Ranked variants of a minibinder against FliS

The target was the flagellar biosynthesis protein FliS from Rhodobacterales.

Target sequence: MRDKPMNELSPQMIYKRTQATAVPELNDVHDLIYVTLKELHRSLAVLNEKPTFGSDVHNNHSSRALTALYVLQVSLDFDRGGEIATNLFKLYEYCRSQLVGLSTRDESADISTSLTIITELLDAWKRIK

Starting binder: MKDLFKKFFKNSEESISLLVAFLLFASNPDELSKEERLERAYKKLLKWAKRKGFSEKSAKKAFEIFKELV

Here is the predicted structure of the unmutated complex.
Amino acid sequence: MRDKPMNELSPQMIYKRTQATAVPELNDVHDLIYVTLKELHRSLAVLNEKPTFGSDVHNNHSSRALTALYVLQVSLDFDRGGEIATNLFKLYEYCRSQLVGLSTRDESADISTSLTIITELLDAWKRIK
Amino acid sequence: MKDLFKKFFKNSEESISLLVAFLLFASNPDELSKEERLERAYKKLLKWAKRKGFSEKSAKKAFEIFKELV
């Protein structure tokens, strides 16, 4: 009763764990980026539902989203990717700025736009493949 | 077609290992401490790198970068 979140795993937590454990079977950078974008999208979707500031749900998904964005930004190749890599960096930077605003209780922070951006990127990513 | 994709992202062992490190870290339960999640991710990254034929040095360097990000 006193540790309800820890004593009762939600279907979403179980589902997330199962998906993440499939990483060892991925073979190329395209699939790794895609799964990383999916993890980012999942955390943005959770944050878009406005979990209580300071809650475990808020803090965990904020940290996961920020880390995913940093990893995605560091993985960009500006020499070979040119303007596409630069534009991706700018999209990630926008998302990161809104997550920082959320973490500092900036009421103007807009997670819904970030969620839309990443959703559209995921859709575009499927078409490249 | 896949050659066009390579333009946007680094495909070095270090860059790929960094992505894998994040995904392994994210696979751990939220109730574990950051330090425990990092330790589990590190061990799995080294096993993954060995299986893929990546150098242990590249995987370790990528993990040090990853630790600074979290």
């Amino acid at each position: 009763m006193r540790d309800k979140p820890m004593n009762e795993l939600s279907p979403q937590m179980i589902y997330k764990r199962t998906q993440a454990t499939a990483v060892p079977e991925l073979n190329d950078v395209h699939d790794l980026i895609y799964v990383t974008l999916k993890e980012l999208h999942r955390s943005l979707a959770v944050l878009n539902e406005k979990p209580t500031f300071g809650s475990d749900v808020h803090n965990n998904h904020s940290s996961r989203a920020l880390t995913a964005l940093y990893v995605l930004q560091v993985s960009l190749d500006f020499d070979r990717g040119g303007e596409i890599a630069t534009n991706l960096f700018k999209l990630y930077e926008y998302c990161r700025s809104q997550l920082v605003g959320l973490s500092t209780r900036d009421e103007s922070a807009d997670i819904s736009t970030s969620l839309t951006i990443i959703t559209e990127l995921l859709d575009a990513w499927k078409r490249i493949k | 077609m896949k050659d066009l994709f390579k333009k946007f992202f680094k495909n070095s062992e270090e860059s790929i290992s960094l992505l894998v490190a994040f995904l392994l870290f994210a696979s751990n339960p939220d109730e574990l401490s950051k330090e425990e999640r990092l330790e589990r991710a590190y061990k799995k990254l080294l096993k993954w790198a060995k299986r893929k034929g990546f150098s242990e040095k590249s995987a370790k360097k990528a993990f040090e970068i990853f630790k600074e990000l979290v």

All structures and outcomes here were predicted by computer, and binding was never measured.

The first mutant was F5L, in the binder's first helix, where Phe5 lay against target Trp125. It scored below the starting design, which remained the template, meaning the best design so far. Leu5 reached target His30 and Ile128 as well as Trp125, so an aromatic ring may matter more here than extra neighbors.

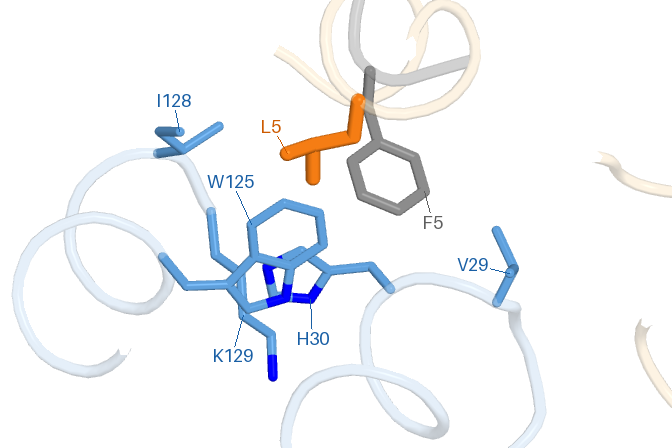
F5L beside target His30, Trp125 and Ile128, with the old side chain gray, the new one orange and target residues blue. In every panel, a dashed line is a polar contact in that particular model; the discussion ignores those that don't recur across predictions.

Next came F8V with A26Y. Binder Phe8 touched target Gly81 and Ile84 and paired backbones with Asp77, while the backbone of binder Ala26 hydrogen-bonded to target Arg64. The predicted effect was strongly negative. No reliable binding arrangement emerged, and neither swap can be blamed alone.

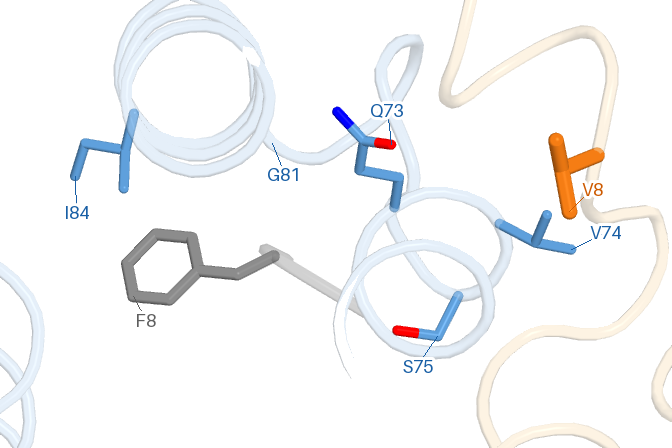
F8V overlaid on the earlier pose, near target Gly81 and Ile84.

F9Y added a hydroxyl to a loop residue nestled among target Ile33, Ser75, Leu76 and Trp125. This mutant was predicted to bind better and became the template. Tyr9 kept those neighbors, reached target Leu88, and hydrogen-bonded to Tyr92 and, through its backbone, Arg80. Tyrosine probably suits this largely greasy pocket because it fills the space while offering Tyr92 a polar partner.

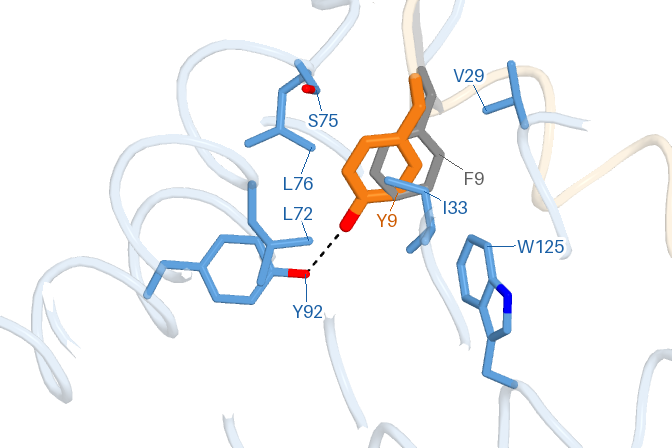
F9Y among target Ile33, Leu76, Tyr92 and Trp125.

F8Y, S15T and D30F went in together. Binder Phe8 sat against target Gly81, Ile84 and Leu88, Ser15 grazed target Ser75, and Asp30 touched target Asn60 and formed a salt bridge with Arg64. The mutant scored far below the template and could not be placed with confidence. All three side chains grew, so crowding is one possible cause.

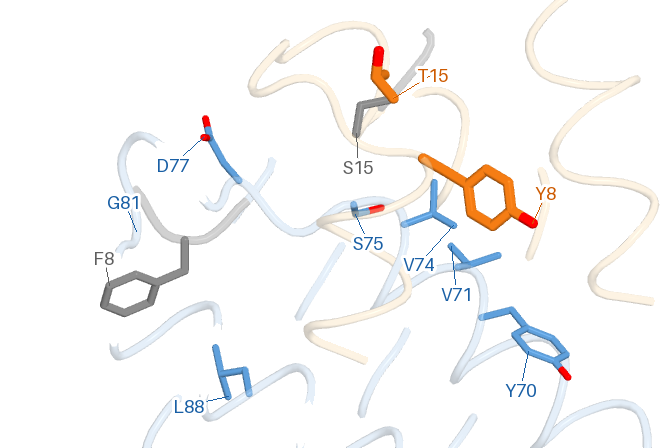
F8Y and S15T overlaid on the earlier pose, near target Ser75, Gly81 and Leu88.

Y9F with D30P changed the binder's partners for target Tyr92 and Arg64. Predicted binding was much worse. Phe9 stayed in the pocket without the hydrogen bond, and Pro30 only brushed target Asn60, with no salt bridge. The drop exceeded the earlier gain from tyrosine, suggesting that proline also cost something, perhaps by constraining its loop.

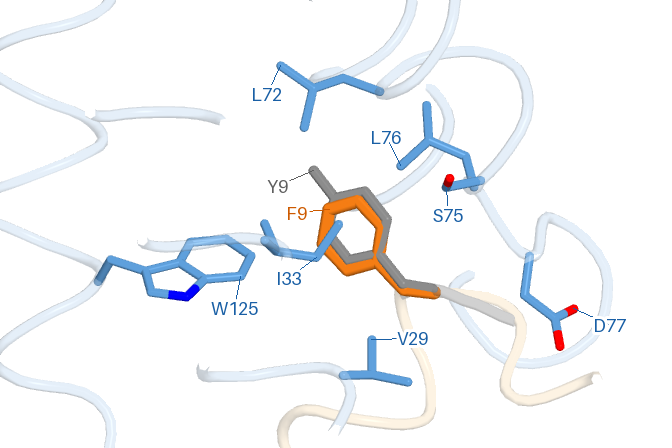
Y9F among target Val29, Ile33, Leu76 and Trp125.

L24A, S27E and N28E clustered around the end of the second helix. Binder Leu24 rested on target Val23, Ser27 had no consistent partner, and the Asn28 backbone bonded to target Arg64. The trio scored above the template and was carried forward. Glu27 now lay against target Val23 and bonded to its backbone, while Ala24 and Glu28 made only glancing contact. Binder Trp48 also gained contact with target Val23 and a bond to the Leu26 backbone. A closer fit along this stretch may explain the gain, though no swap was isolated.

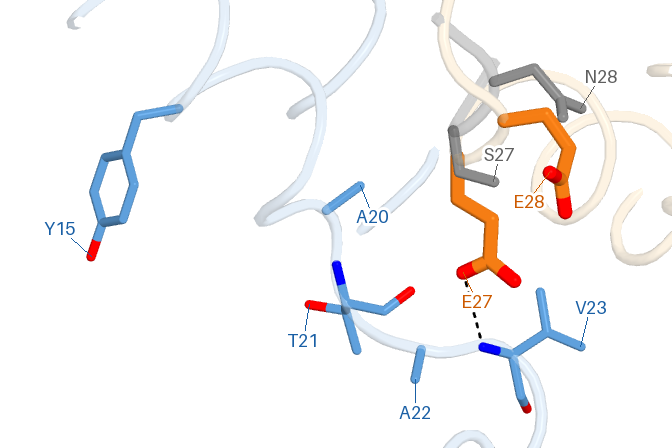
S27E and N28E near target Ala20, Thr21, Ala22 and Val23.

F66Y altered a fourth-helix residue that only skimmed target Thr67. The mutant was predicted to bind far worse, with no dependable pose. So light a contact does not explain that result.

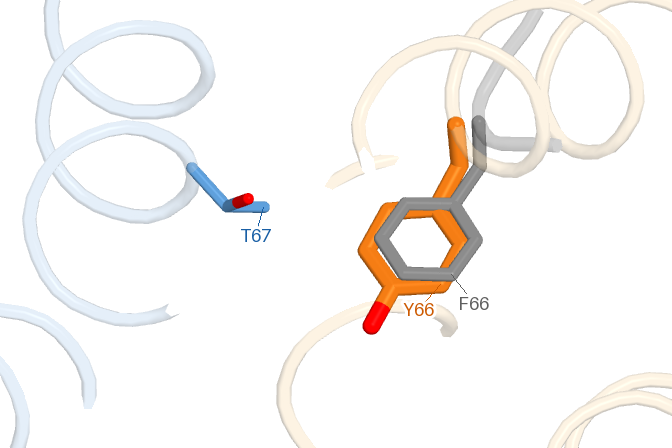
F66Y beside target Thr67.

K2L was paired with L23W. Binder Lys2 touched target His30, and Leu23, in the second helix, fitted against target Leu32, Val35 and Thr36. The predicted effect was negative. Leu2 hardly reached the target, Trp23 shifted toward target Pro24 and Leu26, and binder Glu27 lost its hold on target Val23. Tryptophan may be too bulky here.

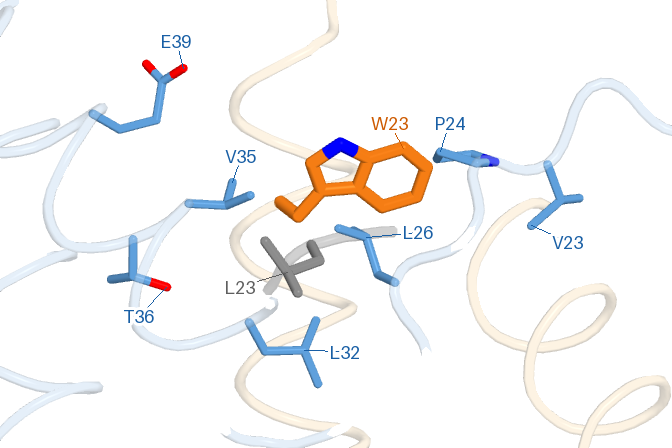
L23W among target Pro24, Leu26, Leu32 and Val35.

Y9F alone removed the hydroxyl that bonded to target Tyr92. It scored below the template. Phe9 touched target Val29, Ile33 and Trp125 but left Ser75, Leu76 and Leu88, supporting the idea that the hydroxyl helps seat the ring.

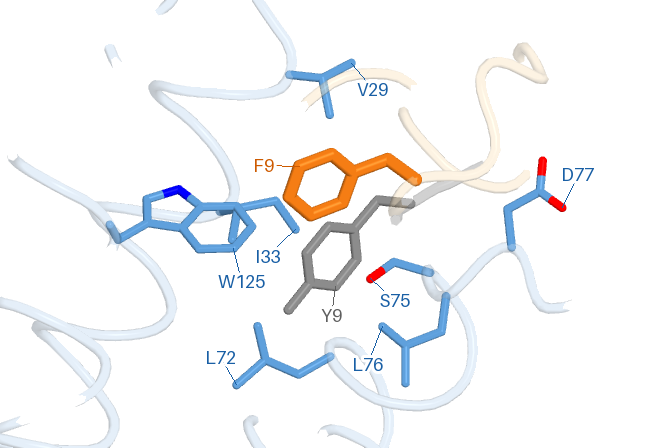
Y9F near target Val29, Ile33, Ser75 and Trp125.

D30N neutralized the loop residue that formed a salt bridge with target Arg64. The mutant scored level with the template and was not kept. Asn30 still touched target Asn60, and binder Phe22 picked up target Arg64, so the salt bridge appears dispensable.

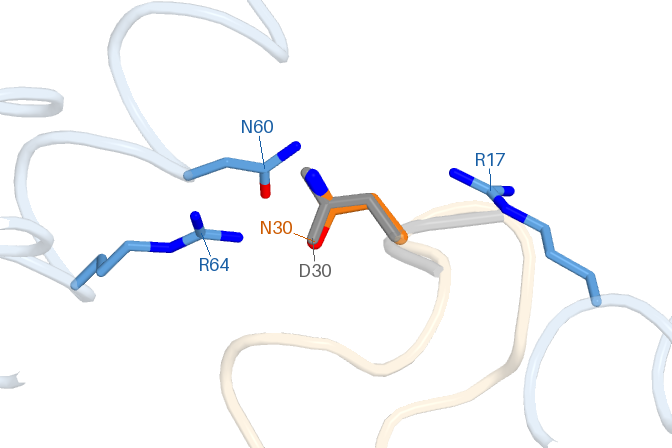
D30N beside target Asn60 and Arg64.

K10E reversed a charge in the binder's first loop. Lys10 ran along target Ser75, Leu76 and Asp77, hydrogen-bonding to the backbones of Val74 and Ser75. The predicted effect was large and negative. Glu10 retained only the backbone pairing with Ser75, probably because a carboxylate cannot donate a hydrogen bond to Val74 and is repelled by Asp77.

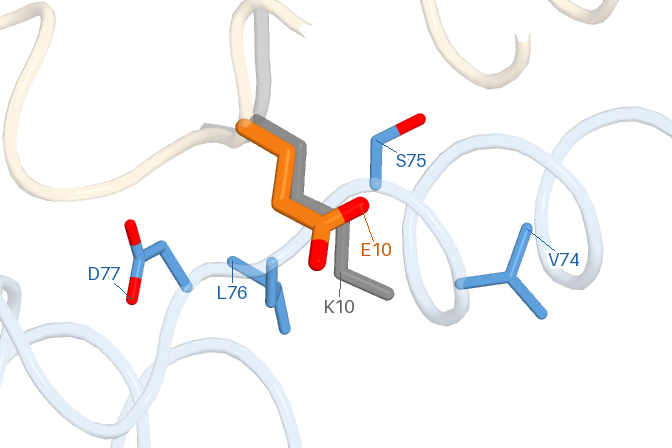
K10E alongside target Val74, Ser75, Leu76 and Asp77.

Y9F, E27S and W48F replaced side chains that bonded, respectively, to target Tyr92 and the backbones of Val23 and Leu26. This combination was predicted to bind worse. Phe9 remained in its pocket, Ser27 grazed target Gln19 and Ala20, and Phe48 lay on target Pro24. All three bonds disappeared, but Y9F alone could account for the decline.

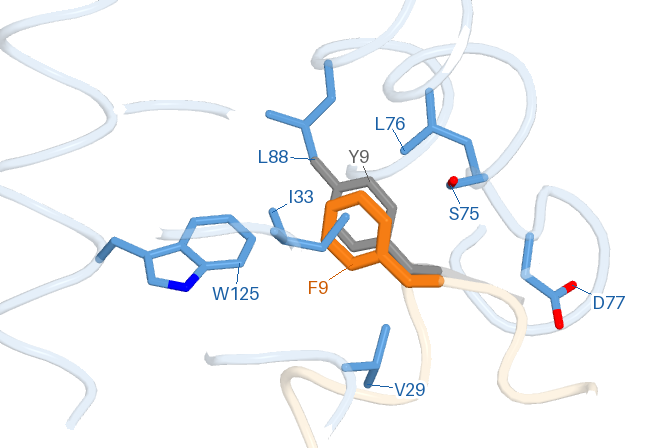
Y9F surrounded by target Ile33, Ser75, Leu76 and Trp125.

Another mutant combined K7S, K10Y and R37W. Binder Lys7 leaned on target Arg80, Lys10 held the target stretch from Val74 to Asp77, and Arg37 sat near the like charge of target Arg64. It scored far below the template and gave no trustworthy complex. Losing Lys10 is a plausible cause, although Trp37 may have contributed.

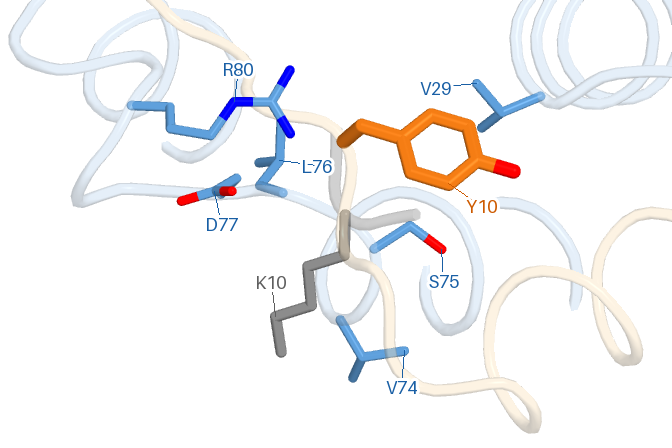
K10Y overlaid on the earlier pose, near target Val74, Ser75 and Asp77.

Y9F with E27L changed the residues bonded to target Tyr92 and Val23. The predicted effect was strongly negative. Both bonds vanished, Leu27 turned to target Gln19, Ala20 and Glu39, and binder Trp48 slid from target Val23 to Pro24. Since Y9F alone cost less, leucine probably added to the damage.

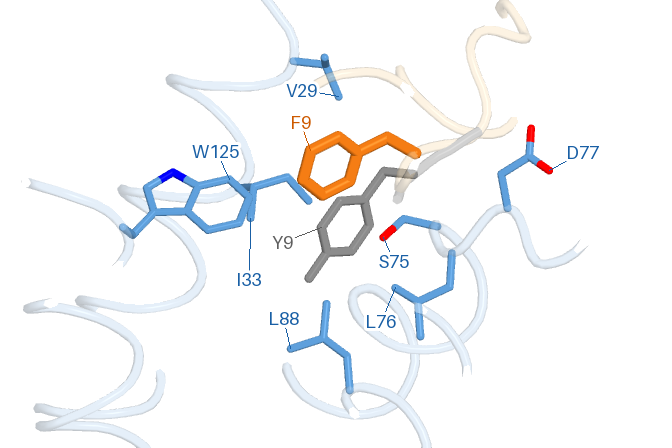
Y9F with target Val29, Ile33, Leu88 and Trp125.

K7S by itself shortened the first-helix residue that touched target Arg80 and paired backbones with Gly81. Predicted binding was essentially unchanged, and the template stayed. Ser7 kept the backbone bond, which suggests that the lysine side chain added little.

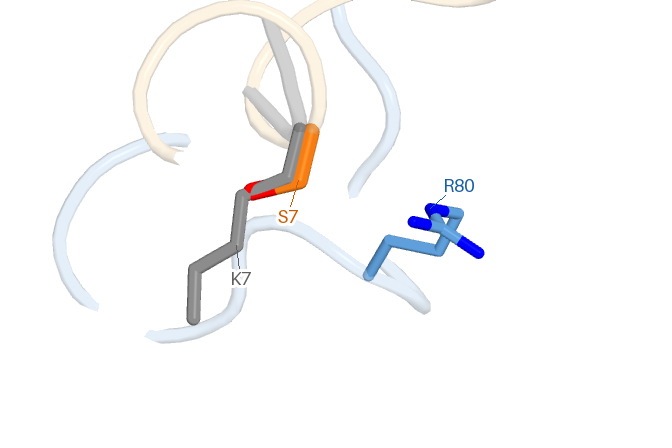
K7S beside target Arg80.

F5M came with K10H. Binder Phe5 contacted target His30, Trp125 and Ile128, while Lys10 bonded to target Val74 and Ser75. The pair scored below the template. Met5 kept the same neighbors, and His10 traded the bond to Val74 for one to the target Leu76 backbone. The lost phenyl ring, the lost positive charge or both could be responsible.

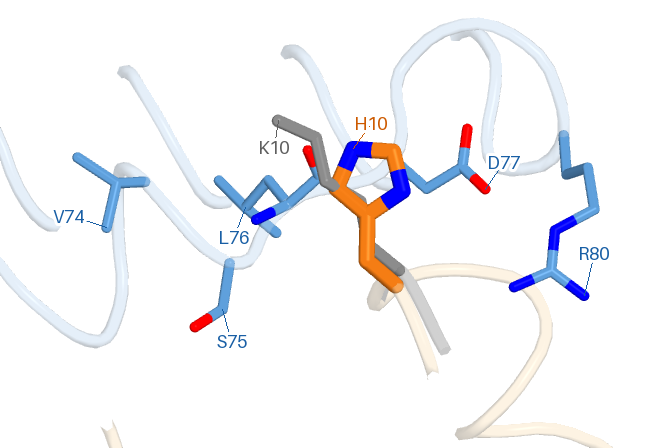
K10H alongside target Val74, Ser75, Leu76 and Asp77.

I16Q and L69V changed the second and fourth helices. Binder Ile16 scarcely met target Leu32, and Leu69 rested on target Thr67 and Tyr70. The predicted effect was positive, and both swaps entered the template. Gln16 lay against target Val29 and Leu32, while Val69 kept only Tyr70. Glutamine's longer reach may have helped, but the swaps were not separated. Binder Glu27 lost its bond to target Val23, so that bond seems inessential.

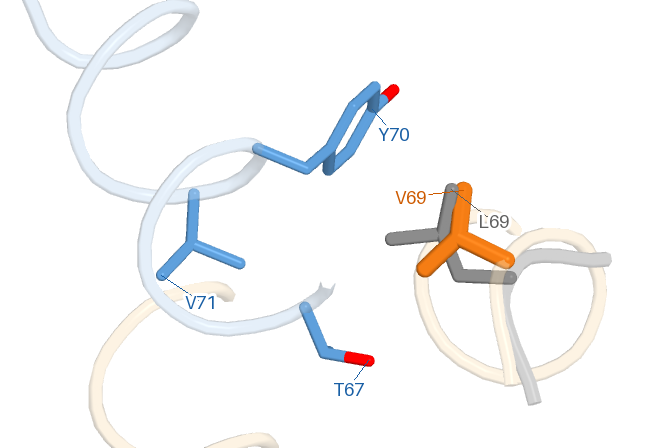
L69V near target Thr67, Tyr70 and Val71.

L32I was combined with R51K. The binder's own Leu32, in a loop, had no lasting target contact, whereas Arg51 in the third helix hydrogen-bonded to target Asn27 and the Pro24 backbone. The mutant scored about even with the template and was not adopted. Ile32 likewise made no stable contact and Lys51 merely brushed target Pro24, so the arginine's bonds apparently counted for little.

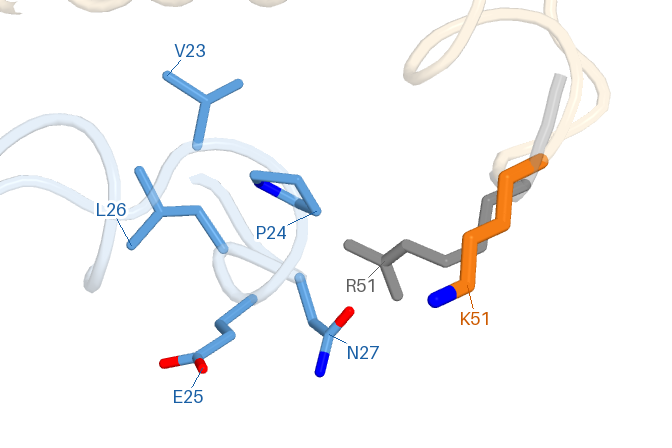
R51K near target Pro24, Glu25 and Asn27.

The best design overall carried F9Y, I16Q, L24A, S27E, N28E and L69V, and was predicted to bind far better than the start.

Final binder: MKDLFKKFYKNSEESQSLLVAFLAFAEEPDELSKEERLERAYKKLLKWAKRKGFSEKSAKKAFEIFKEVV

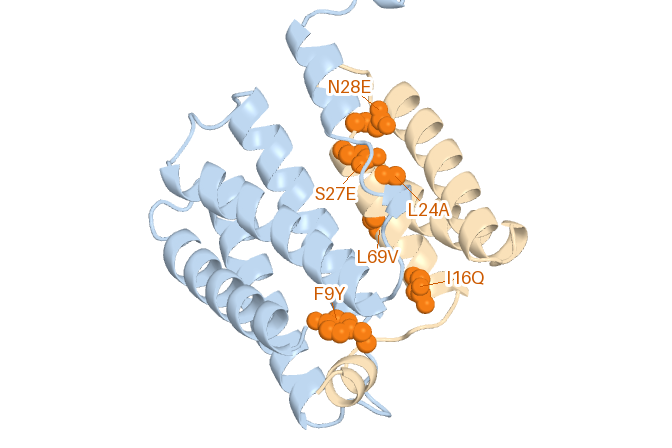
The final complex, with the target pale blue, the binder pale orange and side chains that differ from the start as orange spheres.

The predictions most clearly favor two binder loop residues: Tyr9, whose ring fills a hydrophobic pocket while its hydroxyl reaches target Tyr92, and Lys10, a positive hydrogen-bond donor beside target Val74 and Asp77. Nearby, they favor aromatic Phe5 against target Trp125 and probably Phe8 against target Ile84 and Leu88, though position 8 was only changed in combinations.

In the modelled complex, binder Leu18, Leu19, Val20, Phe22 and Leu23 form a hydrophobic face over target Leu32, Ile33, Thr36 and Val71, and binder Trp48 holds the target stretch from Val23 to Leu26. Ala24, Glu27 and Glu28 were favored as a group, as were Gln16 and Val69, while positions 7, 30 and 51 tolerated the polar replacements serine, asparagine and lysine, respectively. The predictions argue against an acid at position 10, removing the hydroxyl at 9 or adding one at 66 and, less certainly, against tryptophan at 23, leucine at 27 and proline at 30.